Mutating a minibinder against an Rrf2 family regulator

How can a small protein recognize a surface that is both charged and greasy? The site considered here, on an Rrf2 family transcriptional regulator from Vagococcus lutrae, mixes lysines and an arginine with hydrophobic side chains and small polar groups. Covering hydrophobic surface is generally favorable, but any polar group buried along the way needs a partner to replace the water it loses.

Target sequence: MAFSTKLSVATHMLALIAIFENEEVTSEAMAASIQTNPVVVRKLLSQLNKAGLIETSRGSGKTKLARLAQDISLYNIYNAVEKKQEVFKIHQDTNPACIVGGNIQTVLNETMNDVERHVQQALATVSLQDIVADIQRIDYAKRGK

Starting binder, 72 residues: SDDDFDDFDDDFDDALDDLDGDDDDFDDLFFSPEGNELYEEFVEQNGGNSTDLKAFLEFFKEVFRELKEARG

This is the structural model for those sequences.
């Protein structure tokens, strides 16, 4: 996996939308909460919309979740904002007459695909609702409630 | 269905889509804290005006190009 903050920033944005669903959460307000710029936020909003995770309310212009937070997984968010990348690079142009050199790429490609699938399955077990609930629980504890 | 995602800025979204090549180095900088520092520098140089996002994209592309050339 390439190391990127896109997944975490997108999850932050969706958590804001979920928690403040009856309010207008502007791209500037999201950028302020994340401490990033509105260009980053607008790019990610476009990706989340294309993936069917958010929508703009007709007539009001407010951004809202297009699905229940419990039906949005970290895998859904990952797939919306991350480019598919090779987990590991595999060397090429090996000797095809060698039993190892002639077969190593096929074997390692399948092995790396299995690793990627396990990561994706793990992301699929965590919902946006899980994240929101944990944020609210931790924040409540901090306020002595 | 009238899923007008929004007139949020169709010209801006088109410019962002044009940037979506396969250049992972671009994305790494764009989404990084360093990318945010470049945005803040741009806004400061532009008289505090944060509304010209398309101009920022052009500024950012030039900085990225220069960084790629310096790495050789």
């Amino acid at each position: 996996m390439a190391f990127s903050t896109k997944l975490s920033v997108a999850t932050h944005m969706l958590a804001l939308i979920a928690i403040f669903e009856n309010e207008e959460v502007t791209s500037e307000a999201m950028a302020a909460s994340i401490q990033t710029n509105p260009v980053v936020v607008r790019k990610l909003l476009s990706q989340l919309n294309k993936a069917g995770l958010i929508e703009t309310s007709r007539g009001s212009g407010k951004t809202k979740l297009a699905r229940l937070a419990q039906d949005i997984s970290l895998y859904n968010i990952y797939n919306a904002v991350e480019k598919k990348q090779e987990v590991f690079k595999i060397h090429q142009d090996t000797n095809p007459a060698c039993i190892v050199g002639g077969n190593i790429q096929t074997v390692l490609n399948e092995t790396m695909n299995d690793v990627e699938r396990h990561v994706q399955q793990a992301l699929a077990t965590v919902s946006l609702q899980d994240i929101v609930a944990d944020i609210q629980r931790i924040d409540y504890a901090k306020r002595g409630k | 269905s009238d899923d007008d995602f929004d007139d949020f800025d169709d010209d801006f979204d088109d410019a962002l889509d044009d940037l979506d090549g396969d250049d992972d180095d671009f994305d790494d900088l764009f989404f990084s804290p360093e990318g945010n520092e470049l945005y803040e520098e741009f806004v400061e140089q532009n008289g505090g005006n944060s509304t010209d996002l398309k101009a920022f994209l052009e500024f950012f592309k030039e900085v990225f190009r220069e960084l790629k050339e310096a790495r050789g």

All the structures and effects that follow are computed at the binding interface, and none is measured. Each round mutates the best design so far, called the parent. The starting binder cannot be placed reliably on the target.

Once D23G+D27N+N36L is introduced in round 1, the predicted interaction weakens. The binder loses two negative charges and trades an amide in its third helix for leucine. Neither design docks convincingly, so contacts offer no explanation, and the parent stays.

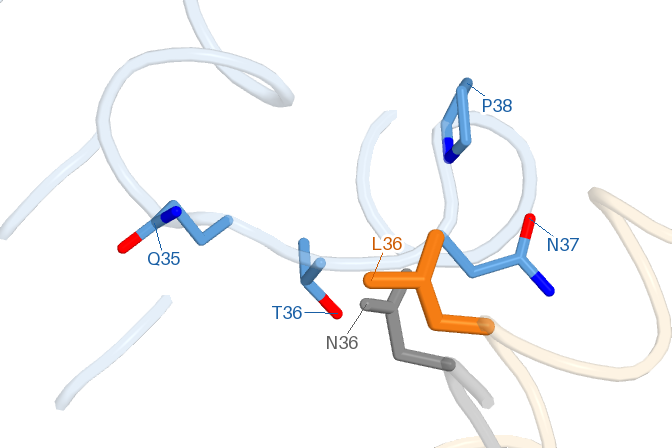
N36L near target Gln35, Thr36, Asn37 and Pro38, with the old side chain gray, the new one orange and target residues blue. The close-ups each come from a single predicted structure, whose polar contacts are dashed; the description keeps to bonds found in a majority of the models.

Round 2 modifies the binder through D17P+D24Y+F31N+L57M, and its predicted affinity falls. Proline can disrupt the first helix, and asparagine removes a ring from the second, but without a dependable complex these remain guesses. The set is dropped.

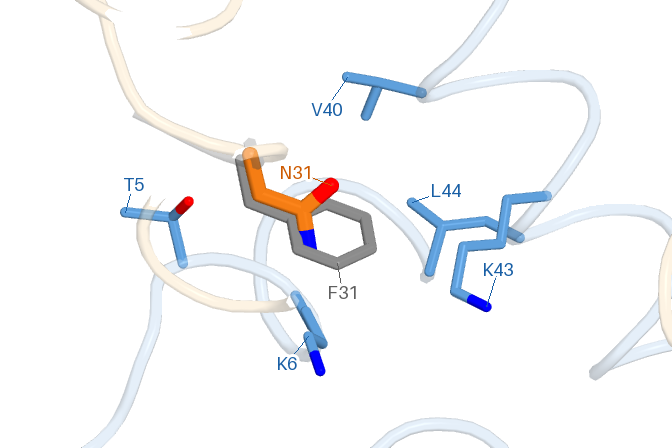
F31N with target Thr5, Lys6, Val40, Lys43 and Leu44.

If I had to sum up the prediction for round 3, F5D+D20G+D22E+Y39F, in a word, it would be neutral. Three loop substitutions and the removal of a hydroxyl in the third helix leave the binder's placement uncertain. We keep the parent.

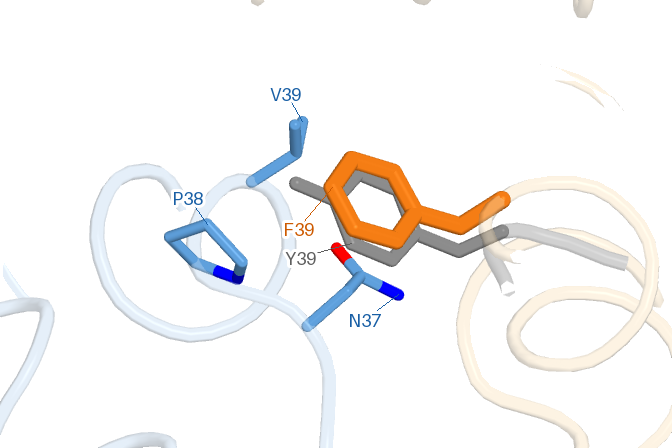
Y39F with target Asn37, Pro38 and Val39.

With G35S+E41K in round 4, the predicted interaction strengthens, and a credible complex appears. Both mutations lie in the binder's third helix. Ser35 hydrogen-bonds to target Asn37, which a glycine has no side chain to do, while Lys41 makes no lasting contact. Serine is the tempting explanation, but the two are not tested apart. Both enter the new parent.

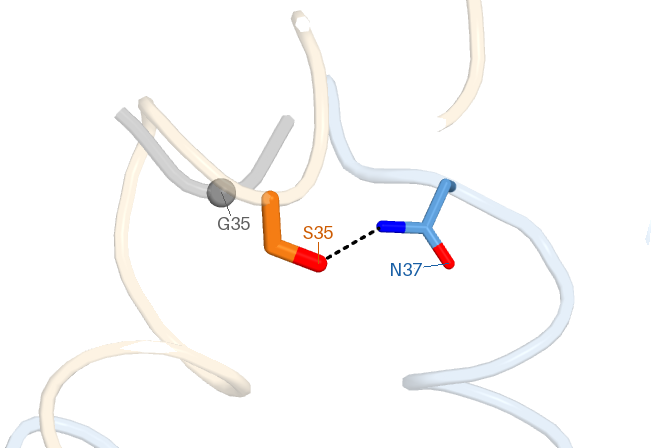
G35S beside target Asn37.

Round 5 brings L53H to the fourth helix, and predicted affinity rises. The leucine lies against target Pro38, Val39 and Arg42. Histidine keeps those contacts and adds a hydrogen bond to Arg42, plausibly suiting a spot where hydrophobic and polar surfaces meet. The binder also shifts: its Phe8 reaches target Leu45 and Thr56, its Tyr39 reaches target Val39, and its Leu16 leaves Arg42. His53 is carried forward.

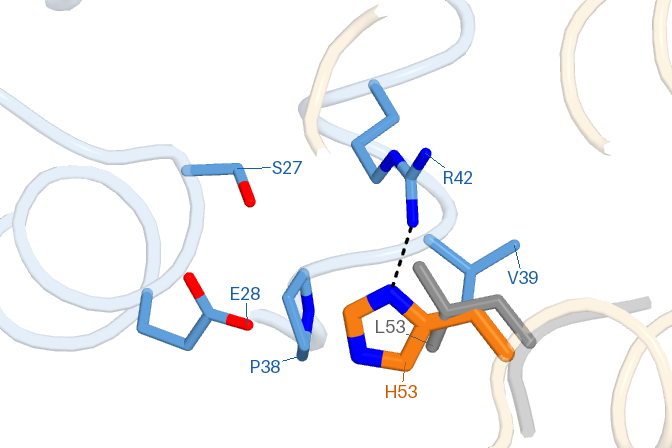
L53H with target Ser27, Glu28, Pro38, Val39 and Arg42.

For F12L+D24I+F30Y+F56V, round 6, the prediction is far worse. In the parent, binder Phe12, Phe30 and Phe56 all rest on target Val39, with Phe12 also meeting Arg42, and Phe30 meeting Val40 and Lys43. Changing them together probably disrupts this hydrophobic cluster, and no reliable complex remains. The parent stands.

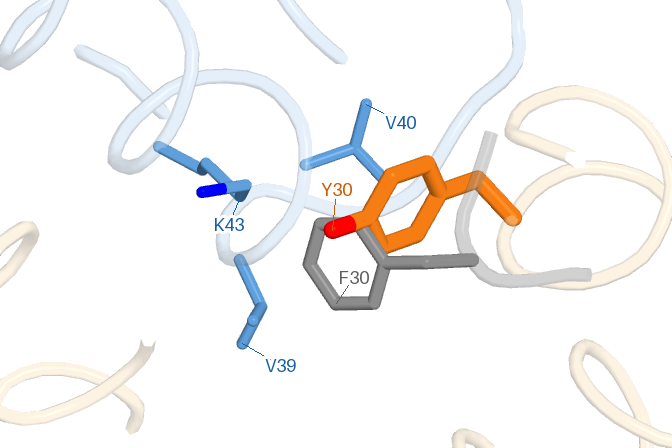
F30Y with target Val39, Val40 and Lys43.

Once round 7 introduces D9N+D22E+N36G, the modelled interaction weakens. Binder Asn36 hydrogen-bonds to target Thr36 and Asn37, whereas glycine only grazes Asn37. Binder residue 9 loses its faint contact with target Arg42, and binder Tyr39 and Leu57 leave target Val39. A new backbone hydrogen bond between binder Glu22 and target Lys83 apparently cannot compensate, and the set is discarded.

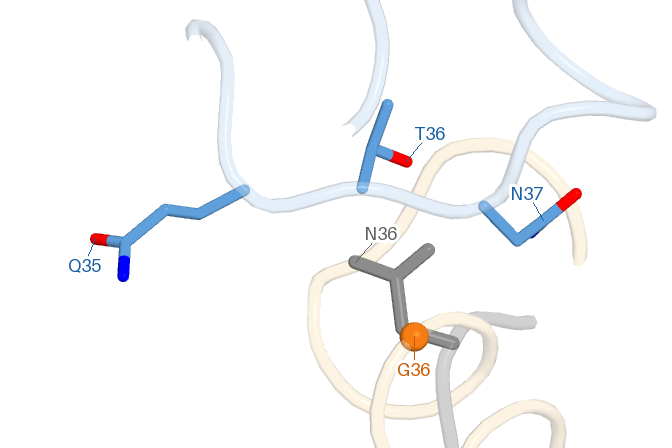
N36G with target Gln35, Thr36 and Asn37.

Round 8 lengthens an acidic side chain in the binder's opening loop through D7E, and predicted affinity holds steady. Aspartate hydrogen-bonds to target Ser27. Glutamate bonds to that residue's backbone and gains a backbone hydrogen bond with target Arg42, but also approaches the like-charged target Glu28. Gains and repulsion may cancel. The parent is unchanged.

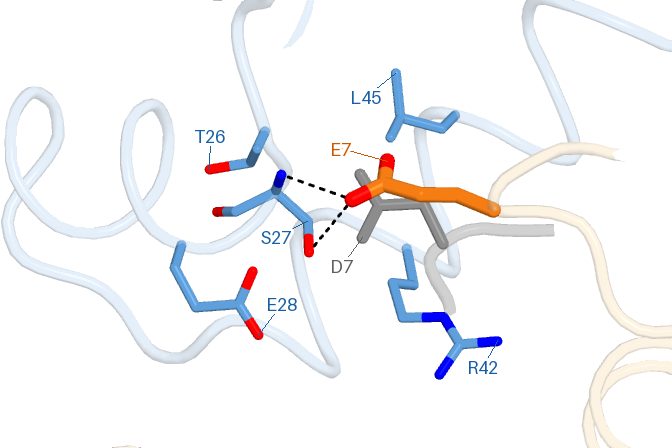
D7E with target Thr26, Ser27, Glu28, Arg42 and Leu45.

Round 9 is F30Y alone, and its predicted result is far worse. The added hydroxyl is enough to abolish reliable docking. Since binder Phe30 lies against target Val39, Val40 and Lys43, the likely reason is a snug, nonpolar seat with no room or partner for that oxygen. This mutation could by itself account for round 6. Phenylalanine stays.

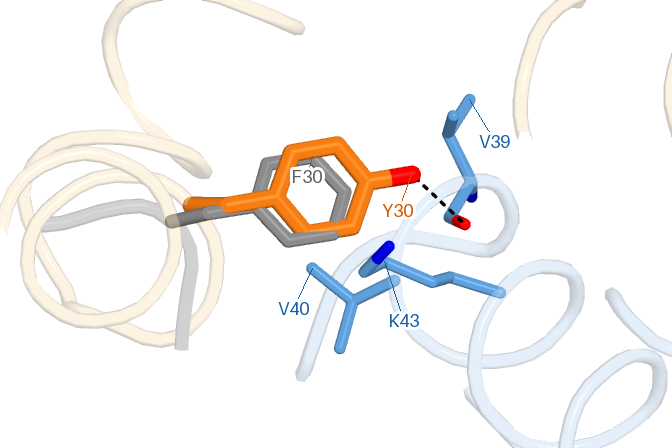
F30Y beside target Val39, Val40 and Lys43.

With D7E+G21S in round 10, the predicted interaction persists essentially unaltered. Binder Glu7 bonds to both the side chain and backbone of target Ser27, and binder Ser21 brushes target Lys83, where glycine had no regular contact. These additions bring no clear benefit, and neither is kept.

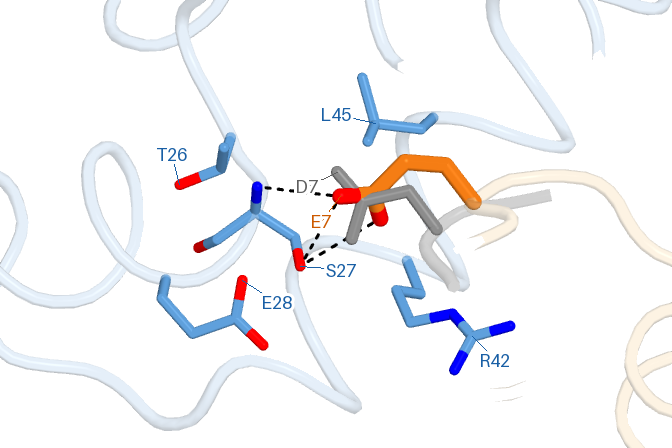
D7E near target Thr26, Ser27, Glu28, Arg42 and Leu45.

Round 11 modifies the binder through D7E+D13L+F31Y, and predicted affinity rises. Binder Glu7 now forms a salt bridge with target Arg42 and contacts Leu45, besides bonding to Ser27. Binder Leu13 just reaches target Ser46. Binder Tyr31 preserves the ring's contacts with target Lys6, Val40 and Leu44 and adds a hydrogen bond to Lys43, so this hydroxyl finds a partner. D7E alone was neutral, so the gain presumably needs one or both companions. All three join the parent.

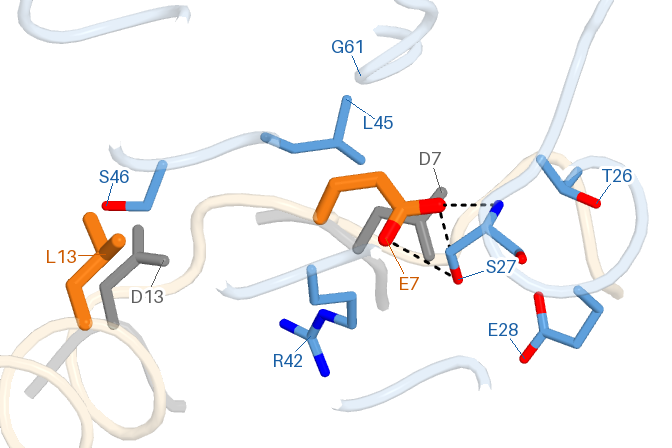
D7E and D13L with target Thr26, Ser27, Glu28, Arg42, Leu45, Ser46 and Gly61.

In a word, the prediction for D2E+F5D+D22E+H53Y in round 12 is worse. Binder Tyr53 covers the same residues as histidine but loses the hydrogen bond to target Arg42. Binder residue 5 also leaves Arg42, binder Glu2 approaches the like-charged target Glu24, and binder Glu7 loosens its hold on target Ser27. Any of these may contribute, and the parent stays.

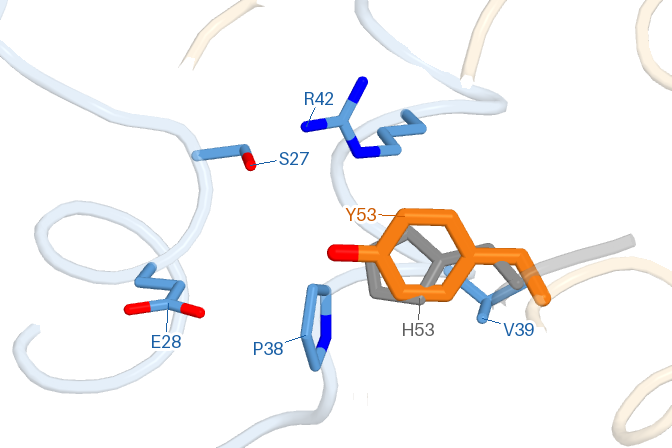
H53Y with target Ser27, Glu28, Pro38, Val39 and Arg42.

Once E7A+L16I+D22L+H53F is introduced in round 13, the predicted interaction weakens sharply. Binder Ile16 still meets target Lys43, but Ala7 cannot reproduce glutamate's bonds to target Ser27 and Arg42, and Phe53 cannot hydrogen-bond as histidine does. Binder Phe5, Asp6 and Asp9 also lose their contacts with Arg42. Stripping partners from this arginine is a likely cause, and the set is dropped.

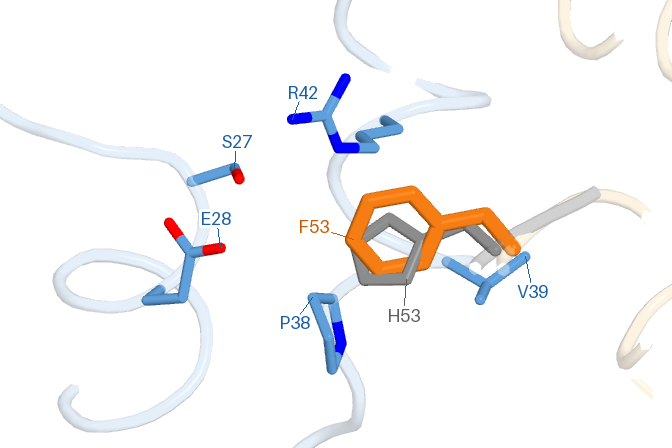
H53F with target Ser27, Glu28, Pro38, Val39 and Arg42.

Round 14 applies D2P+F5Y+E7M+L19R, and predicted affinity falls. Binder Met7 trades glutamate's polar bonds for hydrophobic contact with target Leu45 and Ile54, while binder Phe8 loses Leu45. The ring at binder position 5 moves from target Arg42 to Gly61. Binder Arg19 gives up leucine's contact with target Lys43, perhaps because the charges repel. We retain the parent.

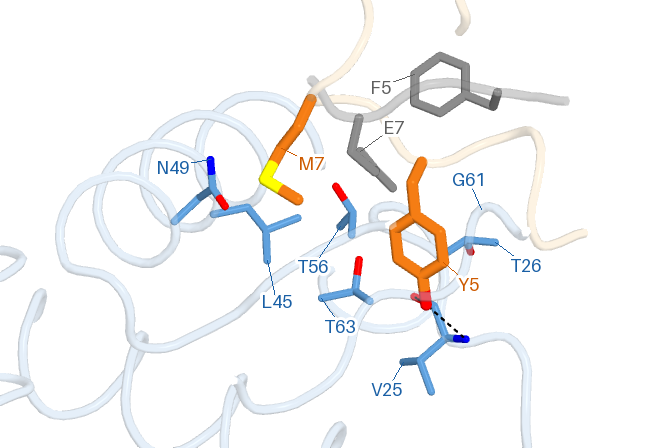
E7M and F5Y with target Val25, Thr26, Leu45, Asn49, Thr56, Gly61 and Thr63.

For round 15, F5D+Y31F, the predicted verdict is neutral. Binder residue 5 lets go of target Arg42, and binder Phe31 loses the hydrogen bond to target Lys43 while still covering Lys6, Val40 and Leu44. Neither lost contact seems essential, a caution against crediting round 11 to the hydroxyl. The parent remains.

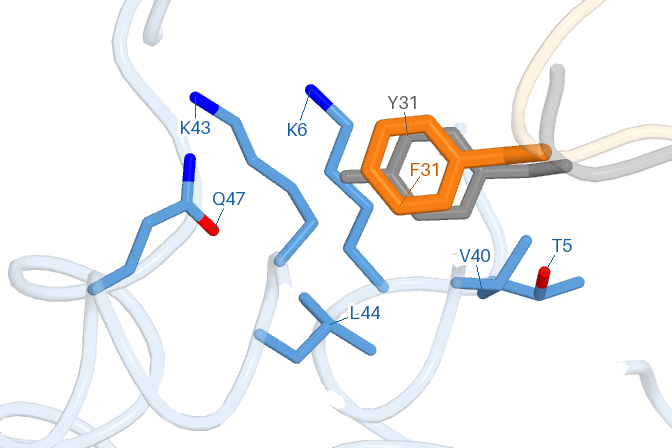
Y31F with target Thr5, Lys6, Val40, Lys43, Leu44 and Gln47.

With D27Y+H53Y in round 16, the modelled interaction weakens greatly. Tyr27, in the binder's second helix, forfeits aspartate's salt bridge with target Lys6. Binder Tyr53 hydrogen-bonds to target Glu28 in place of Arg42, and binder Glu7 loses its bonds to target Ser27. Both mutations remove a partner from a positive residue, though their shares of the loss are unknown. Neither is kept.

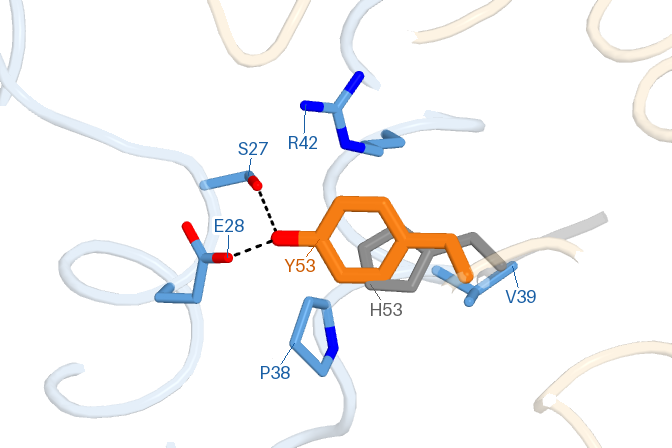
H53Y near target Ser27, Glu28, Pro38, Val39 and Arg42.

Round 17 adds one methylene group through N36Q, and predicted affinity falls. Binder Asn36 bonds to the backbones of target Gln35 and Asn37 and to the side chains of Thr36 and Asn37. Of these bonds, glutamine keeps only that to the Asn37 backbone, and binder Tyr39 and Leu57 again leave target Val39. Together with the glycine variant, this suggests that the loop needs an amide at just the right reach. Asparagine stays.

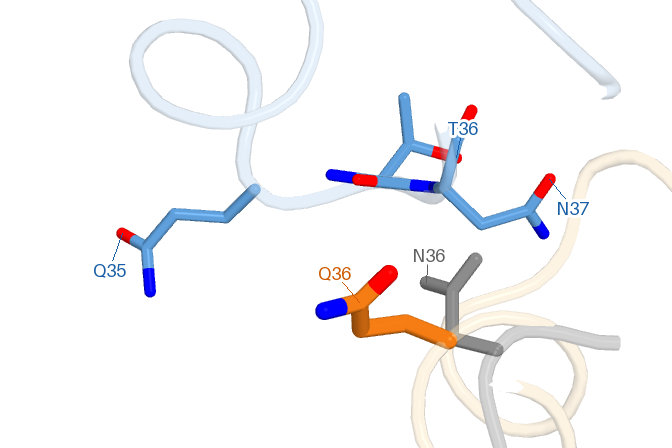
N36Q with target Gln35, Thr36 and Asn37.

If I had to sum up the prediction for round 18, G21S+D28E+Y39W+E66K, it would be better. Binder Trp39 lays a larger ring over the same target Asn37, Pro38 and Val39 that tyrosine covers, and binder Ser21 now hydrogen-bonds to target Lys83. Binder Glu28 and Lys66 have no persistent contacts with the target. Ring and serine are both plausible contributors, but neither is isolated. All four mutations are kept.

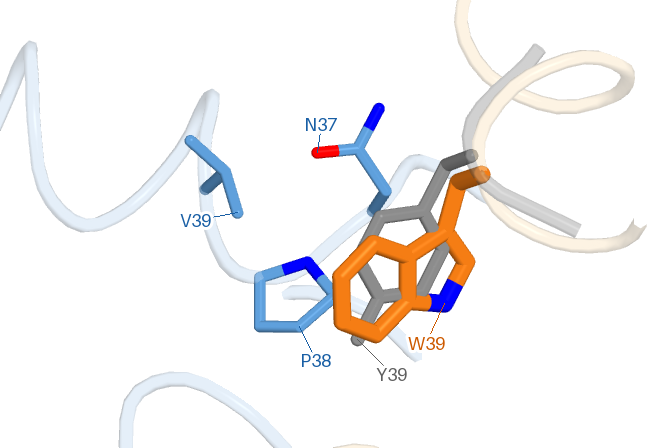
Y39W with target Asn37, Pro38 and Val39.

This last design is the best overall. It has a confidently modelled interface and is predicted to bind far better than the start.

Final binder: SDDDFDEFDDDFLDALDDLDSDDDDFDELFYSPESNELWEKFVEQNGGNSTDHKAFLEFFKEVFRKLKEARG

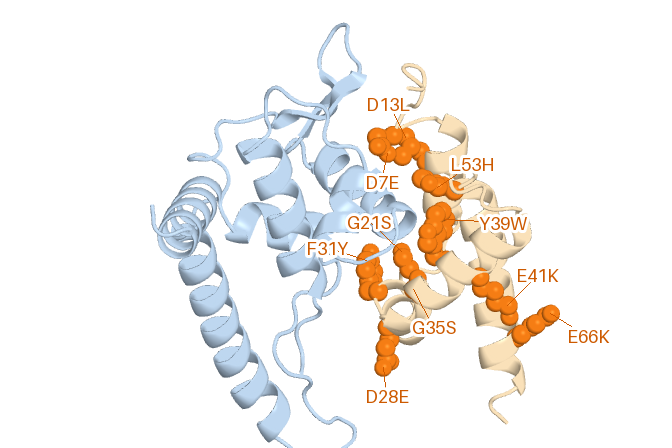
The final complex, with the target pale blue, the binder pale orange and side chains that differ from the start as orange spheres.

What does this target want? The predictions favor hydrophobic cover around target Val39, supplied by binder Phe12, Phe30, Trp39, Phe56 and Leu57, with an aromatic ring at binder position 31 over target Val40 and Leu44. They favor polar partners for target Arg42, namely binder His53 and the acids at positions 7 and 9. Along the edge, they favor binder Ser35 and Asn36 against the target's Gln35 to Asn37 loop, and binder Asp27 opposite target Lys6.

The clearest predicted mistakes are a hydroxyl on binder Phe30 and a longer amide at position 36. With less certainty, because other mutations accompany them, the predictions also disfavor glycine at binder position 36, phenylalanine or tyrosine at 53, nonpolar residues at 7, and loss of the acid at 27.